# A two-helix minibinder against L-2-amino-thiazoline-4-carboxylic acid hydrolase

The surface covered by the binder was a mostly helical face of bacterial L-2-amino-thiazoline-4-carboxylic acid hydrolase. A strip of nonpolar side chains ran along one long helix, bordered by charged residues and preceded by an N-terminal loop. The 65-residue binder laid two helices along it.

Target sequence: MKEALSEREERMAELLRETTVALGCALIDKVGEEEAAMVFSQLMEQRVEKMKSKGLLGKGFRALADMVLTTAPVFKQELTFDVENMIARTKGCGFWEAGKKMGYEKTPLCIRCKANSDTVLKYVLPGYKKKIEKSLWWGDDECYMTYHKEED

Starting binder: MDDDDDLDEFRKDFFSDPIADLQSILNILVSVDASKGFSDEDLEELSSLSSFFFKFVSMFKKVYS

Predicted structure:
């Protein structure tokens, strides 16, 4: 089946990844992780509300996994999800590759990944938060994420 | 009927949504620098960041215009 991006679309996706890293890392540097996370969450809420209004928002951890896996090819993420154990992993990430190439690796973009997921979880599995256990941005050989119910 | 046209429309929506998000981040960065008074280093950084953003937007328009 031929669903590959065209050459022009691949270049556009590359520019999207580069722009996301440059602006995201700059935001973190300028305002710190806490304020940057609030901004990333605010932007993601707009996206989730749009999906909800279209009836495209599922329920449970599966809904988060499906949403992220749909975008993974554009972001060159080799993501796997263990839905029953609520674990996600990737050994390759286009955001990380762009950050390394452009010299932004000293400002890990991990808080954006966490903020985005936590925002989706607010709607599809309330009370749960993402924890990043390992990250390519931190020098690990993979990103390894777990998801846990937050204490009341 | 060309299946590529349907796929192009889906991808257009997917790539257009980030334009507003990225513009919002750029606006926040400008606001933060403005509140402290722009240094030459701030202006140079903002120019570079704007260039990334406009390259993406320009490419989006080439693909979907």
């Amino acid at each position: 089946m031929k669903e590959a991006l065209s050459e022009r679309e691949e270049r556009m996706a590359e520019l999207l990844r580069e722009t996301t890293v440059a602006l995201g890392c700059a935001l973190i540097d300028k305002v710190g992780e806490e304020e940057a996370a609030m901004v990333f969450s605010q932007l993601m809420e707009q996206r989730v509300e749009k999906m909800k209004s279209k009836g495209l928002l599922g329920k449970g951890f599966r809904a988060l996994a499906d949403m992220v896996l749909t975008t993974a090819p554009v972001f060159k993420q080799e993501l796997t999800f263990d839905v029953e154990n609520m674990i996600a992993r990737t050994k390759g990430c286009g955001f990380w590759e762009a950050g390394k190439k452009m010299g932004y690796e000293k400002t890990p973009l991990c808080i954006r990944c966490k903020a985005n997921s936590d925002t989706v979880l607010k709607y599809v599995l309330p009370g749960y938060k993402k924890k990043i256990e390992k990250s390519l941005w931190w020098g690990d050989d993979e990103c390894y994420m777990t998801y846990h119910k937050e204490e009341d | 009927m060309d299946d590529d046209d349907d796929l192009d429309e889906f991808r257009k929506d997917f790539f257009s949504d980030p334009i507003a998000d990225l513009q919002s981040i750029l606006n926040i960065l400008v606001s933060v620098d403005a509140s402290k008074g722009f240094s030459d280093e701030d202006l140079e950084e903002l120019s570079s960041l704007s260039s990334f953003f406009f390259k993406f937007v320009s490419m989006f328009k080439k693909v979907y215009s």

All structures and effects on binding described here came from prediction, and none was measured. Each mutant was built on, and compared with, the best design so far, called the working design. Residues belong to the binder unless identified as the target's.

## The charged rim and the aromatic contacts

With D17A, D42E and E45K, the predicted interaction was weakened, and the starting binder remained the working design. D17 had formed salt bridges with target R47 and K50, which alanine could not do. E42 still paired with target K30, but K45 lost that pairing. Removing acids from a basic rim plausibly explained the decline.

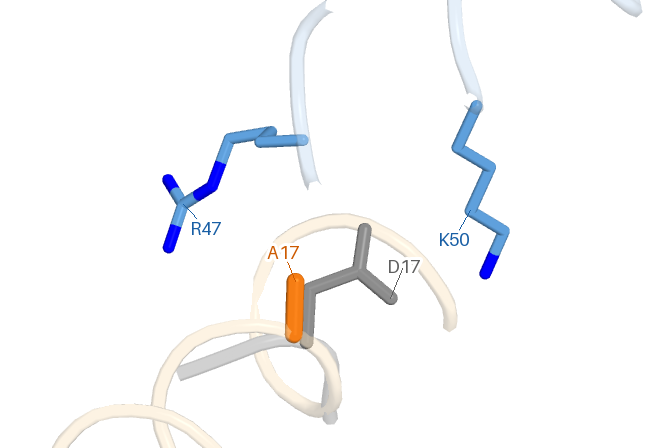
D17A beside target R47 and K50, with the old side chain gray, the new one orange and target residues blue. These views use one predicted model apiece and draw its polar contacts as dashes; the description keeps to bonds found in a majority of the models.

Carrying F14Y, L26V and F52A, the binder was predicted to bind far worse than the working design. F14 had rested against target T71, V74 and F75, whereas tyrosine met T70 and V74. Alanine at 52 only grazed target T19, where the ring had also covered E18, A22 and M102. V26 still touched target L23. Lost nonpolar coverage was a likely cause.

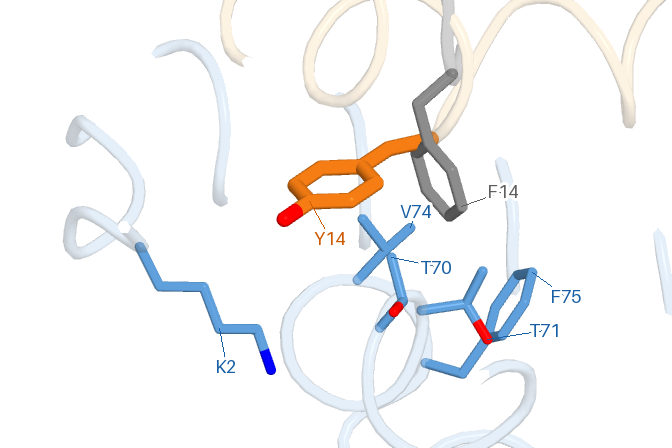
F14Y with target T70, T71, V74 and F75.

Modelling placed the mutant with R11V, F15L and D17Q far below the working design. V11 lost the arginine's hydrogen bonds to the target's N-terminal backbone and its salt bridge with target E9. L15 reached only target M12, giving up A13, L16 and V74. Q17 lay against target R47 without a charge to pair. Any of these losses could have contributed.

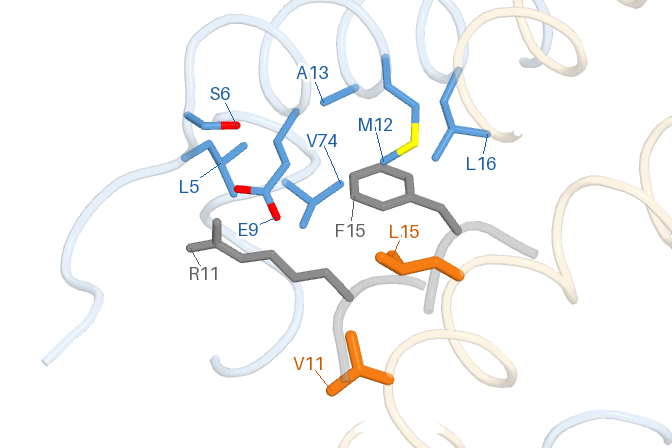
F15L and R11V with target L5, E9, M12, A13, L16 and V74.

## The target's N-terminal segment

With L7R, R11F and S48R, the binder was probably a stronger one, according to the prediction, and it became the working design. L7 had scarcely reached target E3. R7 formed salt bridges with target E3 and E9 and a hydrogen bond to the A4 backbone, largely taking over the former role of R11. F11 lay against target M1 and E9, while R48 gained a hydrogen bond to target Y104. Adding these contacts while keeping an arginine at the loop may have explained the gain.

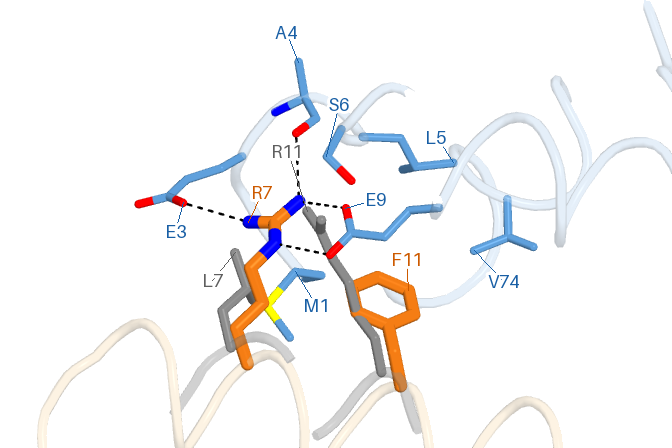
R11F and L7R with target M1, E3, A4, L5 and E9.

The replacements R7I, K36F and V63I severely undermined the modelled interaction and were discarded. I7 touched only target M1 and could supply none of the arginine's polar bonds, the most evident loss. F36 found no lasting partner, and I63 kept the valine's contacts with target R8 and M12 while adding E9.

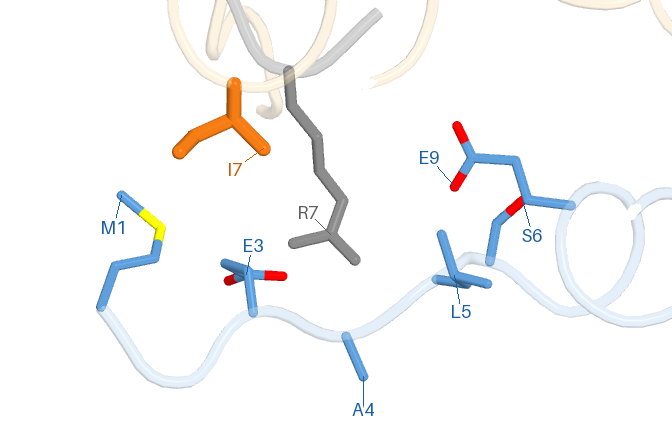
R7I with target M1, E3, A4 and E9.

## The middle of the binder's first helix

A mutant carrying I25L, K36L and V63I was expected to bind far worse than the working design. L25 kept target L23 and L43 but exchanged L27 for F40. L36 made no stable contact, and I63 touched the same residues as valine. These modest shifts did not explain so large a drop. Like the previous mutant, this one lost K36 and gained I63, leaving both changes under suspicion.

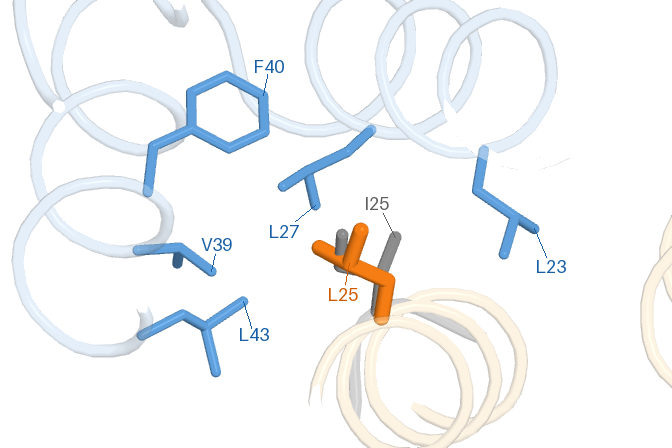
I25L with target L23, L27, F40 and L43.

The computed ranking put P18H, L29I and F52I above the working design, and all three were carried forward. H18 kept the proline's contact with target L16 and added R47. I29 met target A26, L27 and K30, as leucine had, while I52 retained only target T19. Nearby, F14 gained target L16, I25 gained target F40 and I28 gained target L27. Removing a proline may have let the helix settle more closely, although no replacement was tested alone. Position 52 evidently did not require a ring.

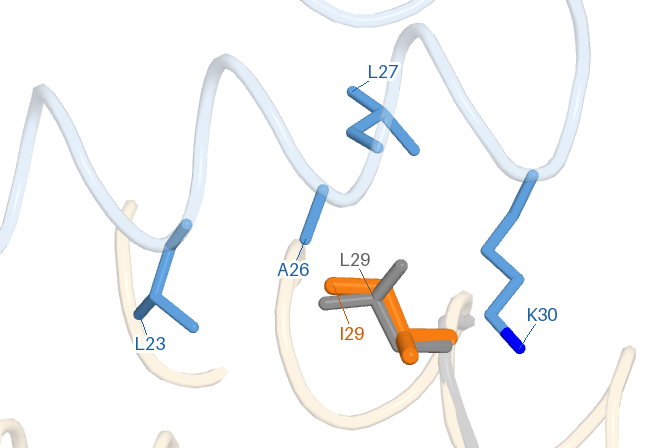
L29I with target L23, A26, L27 and K30.

## The end of the binder's second helix

With D2M, S58D and M59F, the binder was probably no different in predicted strength, so the working design stood. M2 gained a contact with target M1, and position 58 stayed clear of the target. F59 added target R11 to the methionine's contacts with M12 and L15. The extra contacts brought no evident benefit.

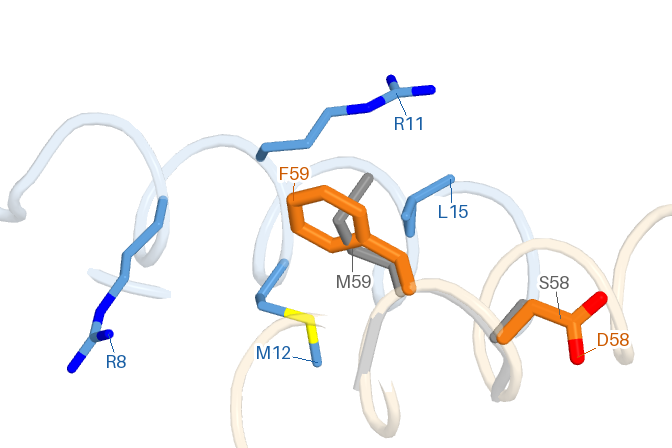
M59F and S58D with target R8, R11, M12 and L15.

Under I28P, M59F and Y64S, the predicted interaction was weakened, and the mutant was set aside. P28 kept target L27 but lost V39, and S64 gave up the tyrosine's faint contacts. F59 behaved as before, which pointed to the other replacements. Proline was a reasonable suspect because it lacks the backbone NH that sustains a helix.

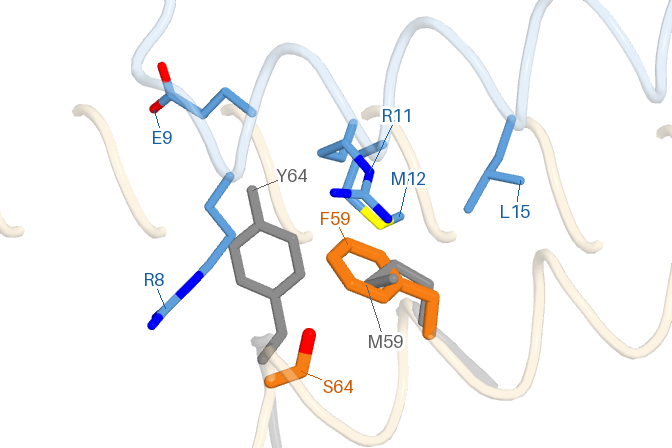
M59F and Y64S with target R8, E9, R11, M12 and L15.

Carrying D13Y, D42N and V63N, the binder was expected to bind much like the working design, which was retained. Y13 lost a salt bridge with target K50, and N42 lost one with target K30. N63 left target M12 but formed a backbone hydrogen bond with target R8. Those salt bridges seemed dispensable, perhaps because other binder acids served the same lysines.

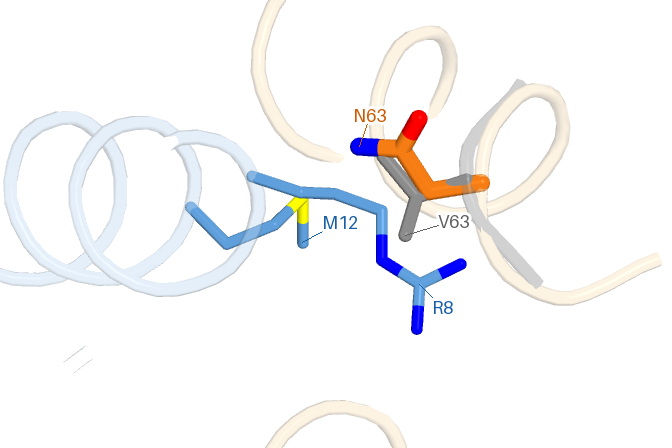
V63N with target R8 and M12.

Prediction placed L26E, F56V and Y64I far below the working design. F56 had spanned target M12, L15, L16 and T19, whereas valine reached only L15 and T19. E26 set a charge against target L23, and I64 made no lasting contact. Both the smaller side chain and the acid were plausibly poor matches for the nonpolar strip.

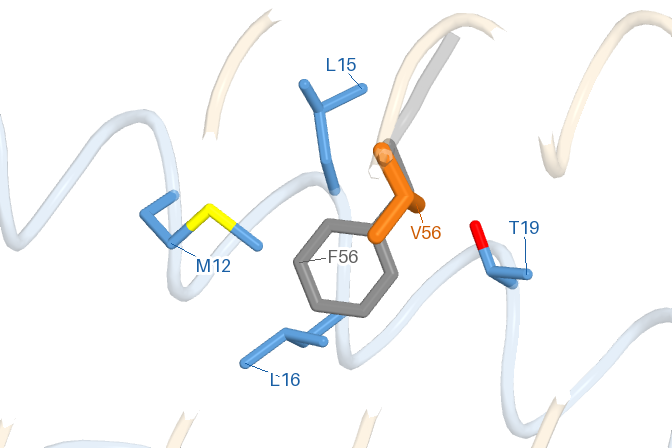
F56V with target M12, L15, L16 and T19.

With F10W, F11L and M59F, the binder was probably neither stronger nor weaker in the model, and none was adopted. W10 added target T70 to its contact with M1. L11 kept target M1 and E9 but lost L5, and F59 again reached target R11. Leucine thus appeared an adequate substitute for the ring at 11.

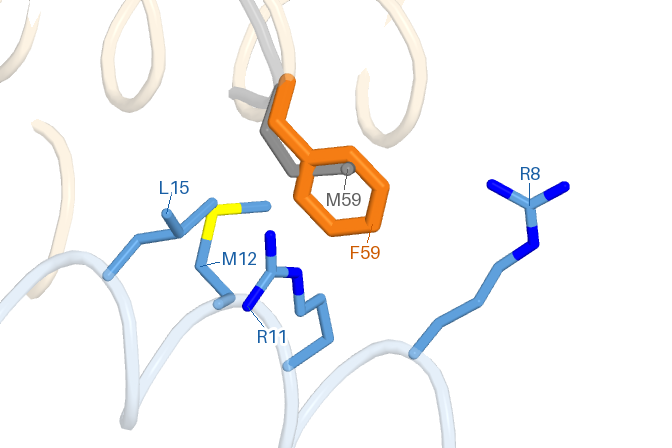
M59F with target R8, R11, M12 and L15.

The replacements M1H, I28L and M59F left the computed interaction undisturbed and the working design in place. Position 1 stayed away from the target, and F59 repeated its contacts. L28 preserved those with target L27 and V39, consistent with an aliphatic side chain suiting the site better than proline.

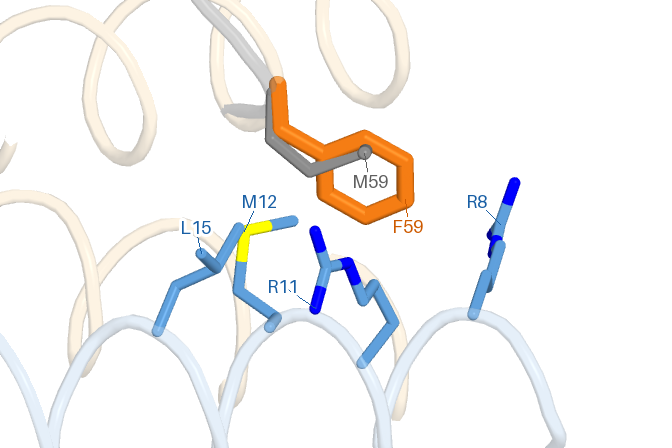
M59F beside target R8, R11, M12 and L15.

## The edges and centre of the binding face

A mutant carrying M1H, F10W and D33I was predicted to bind like the working design and was not kept. H1 again found no partner, and W10 left target M1 and merely brushed T70. I33 exchanged a salt bridge with target K30 for nonpolar contact, suggesting that this acid was also individually dispensable.

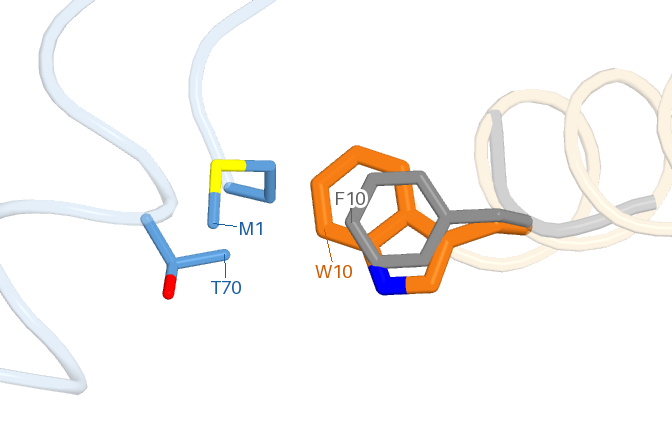
F10W with target M1 and T70.

Modelling ranked R7N, F15H and L22E far below the working design. The binder shifted on the target, and neither N7 nor H15 held a stable contact, forfeiting the bonds to target A4 and E9 and the coverage of M12, A13 and L16. E22 lost target T20 and brought a carboxylate against T19 and L23. Burying a charge is costly, but its share could not be separated from the other losses.

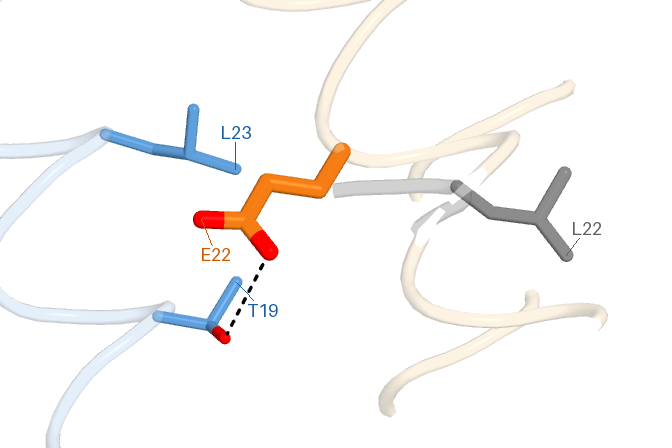
L22E with target T19 and L23, the old binder laid onto the new pose.

With D8S, E45M and K55H, predicted binding was probably unchanged, and the working design stood. S8 lost a salt bridge with target R8 but also removed a negative charge near target E9, effects that may have cancelled. M45 lost a marginal contact with target A26. H55 kept target L15 and added a hydrogen bond to target R11.

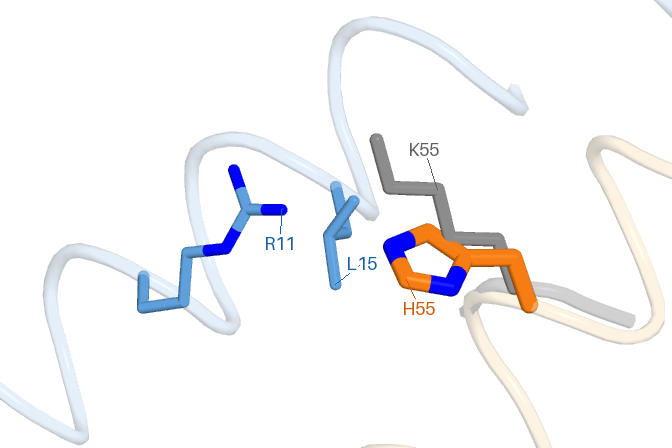
K55H with target R11 and L15.

After F15Y, N27D and V63E, the modelled interaction was essentially undisturbed, so these were not adopted. Y15 kept target M12 and L16 and hydrogen-bonded to the A13 backbone, preserving coverage that leucine and histidine had lost. Position 27 stayed out of contact. E63 traded target M12 for salt bridges with R8 and R11, without evident net gain.

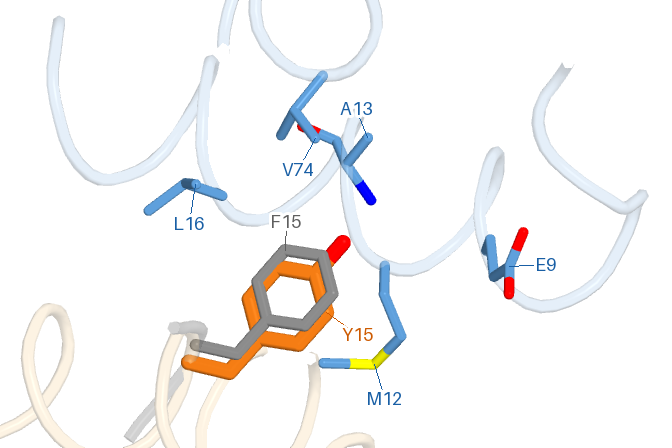
F15Y with target E9, M12, A13, L16 and V74.

## The interface as a whole

The best design carried L7R, R11F, P18H, L29I, S48R and F52I. It ranked above the starting binder, and its interface was predicted with confidence.

Final binder: MDDDDDRDEFFKDFFSDHIADLQSILNIIVSVDASKGFSDEDLEELSRLSSIFFKFVSMFKKVYS

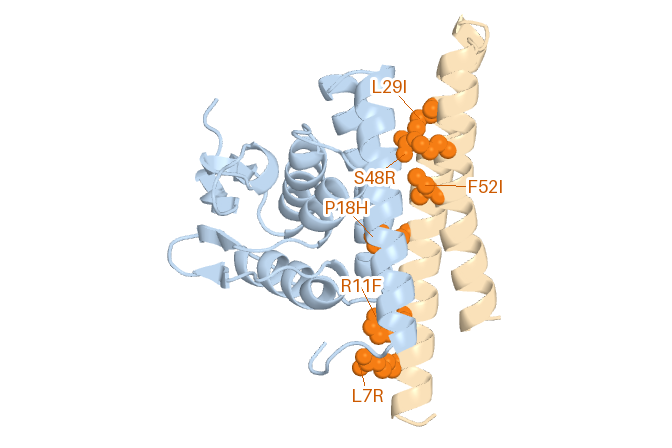
The final complex, with the target pale blue, the binder pale orange and side chains that differ from the start as orange spheres.

The predictions favored continuous nonpolar coverage of the target's strip from M12 to L27. That meant large rings at binder positions 14, 15 and 56, with tyrosine tolerated at 15, and aliphatic side chains at 22, 25, 26, 28, 29 and 49. Isoleucine sufficed at 52, and histidine at 18 accompanied an improvement.

Around the strip, they favored R7 facing the target's A4 backbone and E9, a sizeable nonpolar neighbour at 11, and R48 near target Y104. The best design also kept D17 and D21 against the target's basic patch at R47 and K50. Positions 13, 33, 42, 55 and 59 accepted other side chains without predicted gain.

The changes to avoid were acids at 22 or 26, small side chains at 52 or 56, proline at 28, and loss of R7 or D17. Replacing K36 with a nonpolar residue alongside V63I was also disfavored, for reasons the contacts left unclear. Because replacements always came in groups, each of these preferences remained an inference.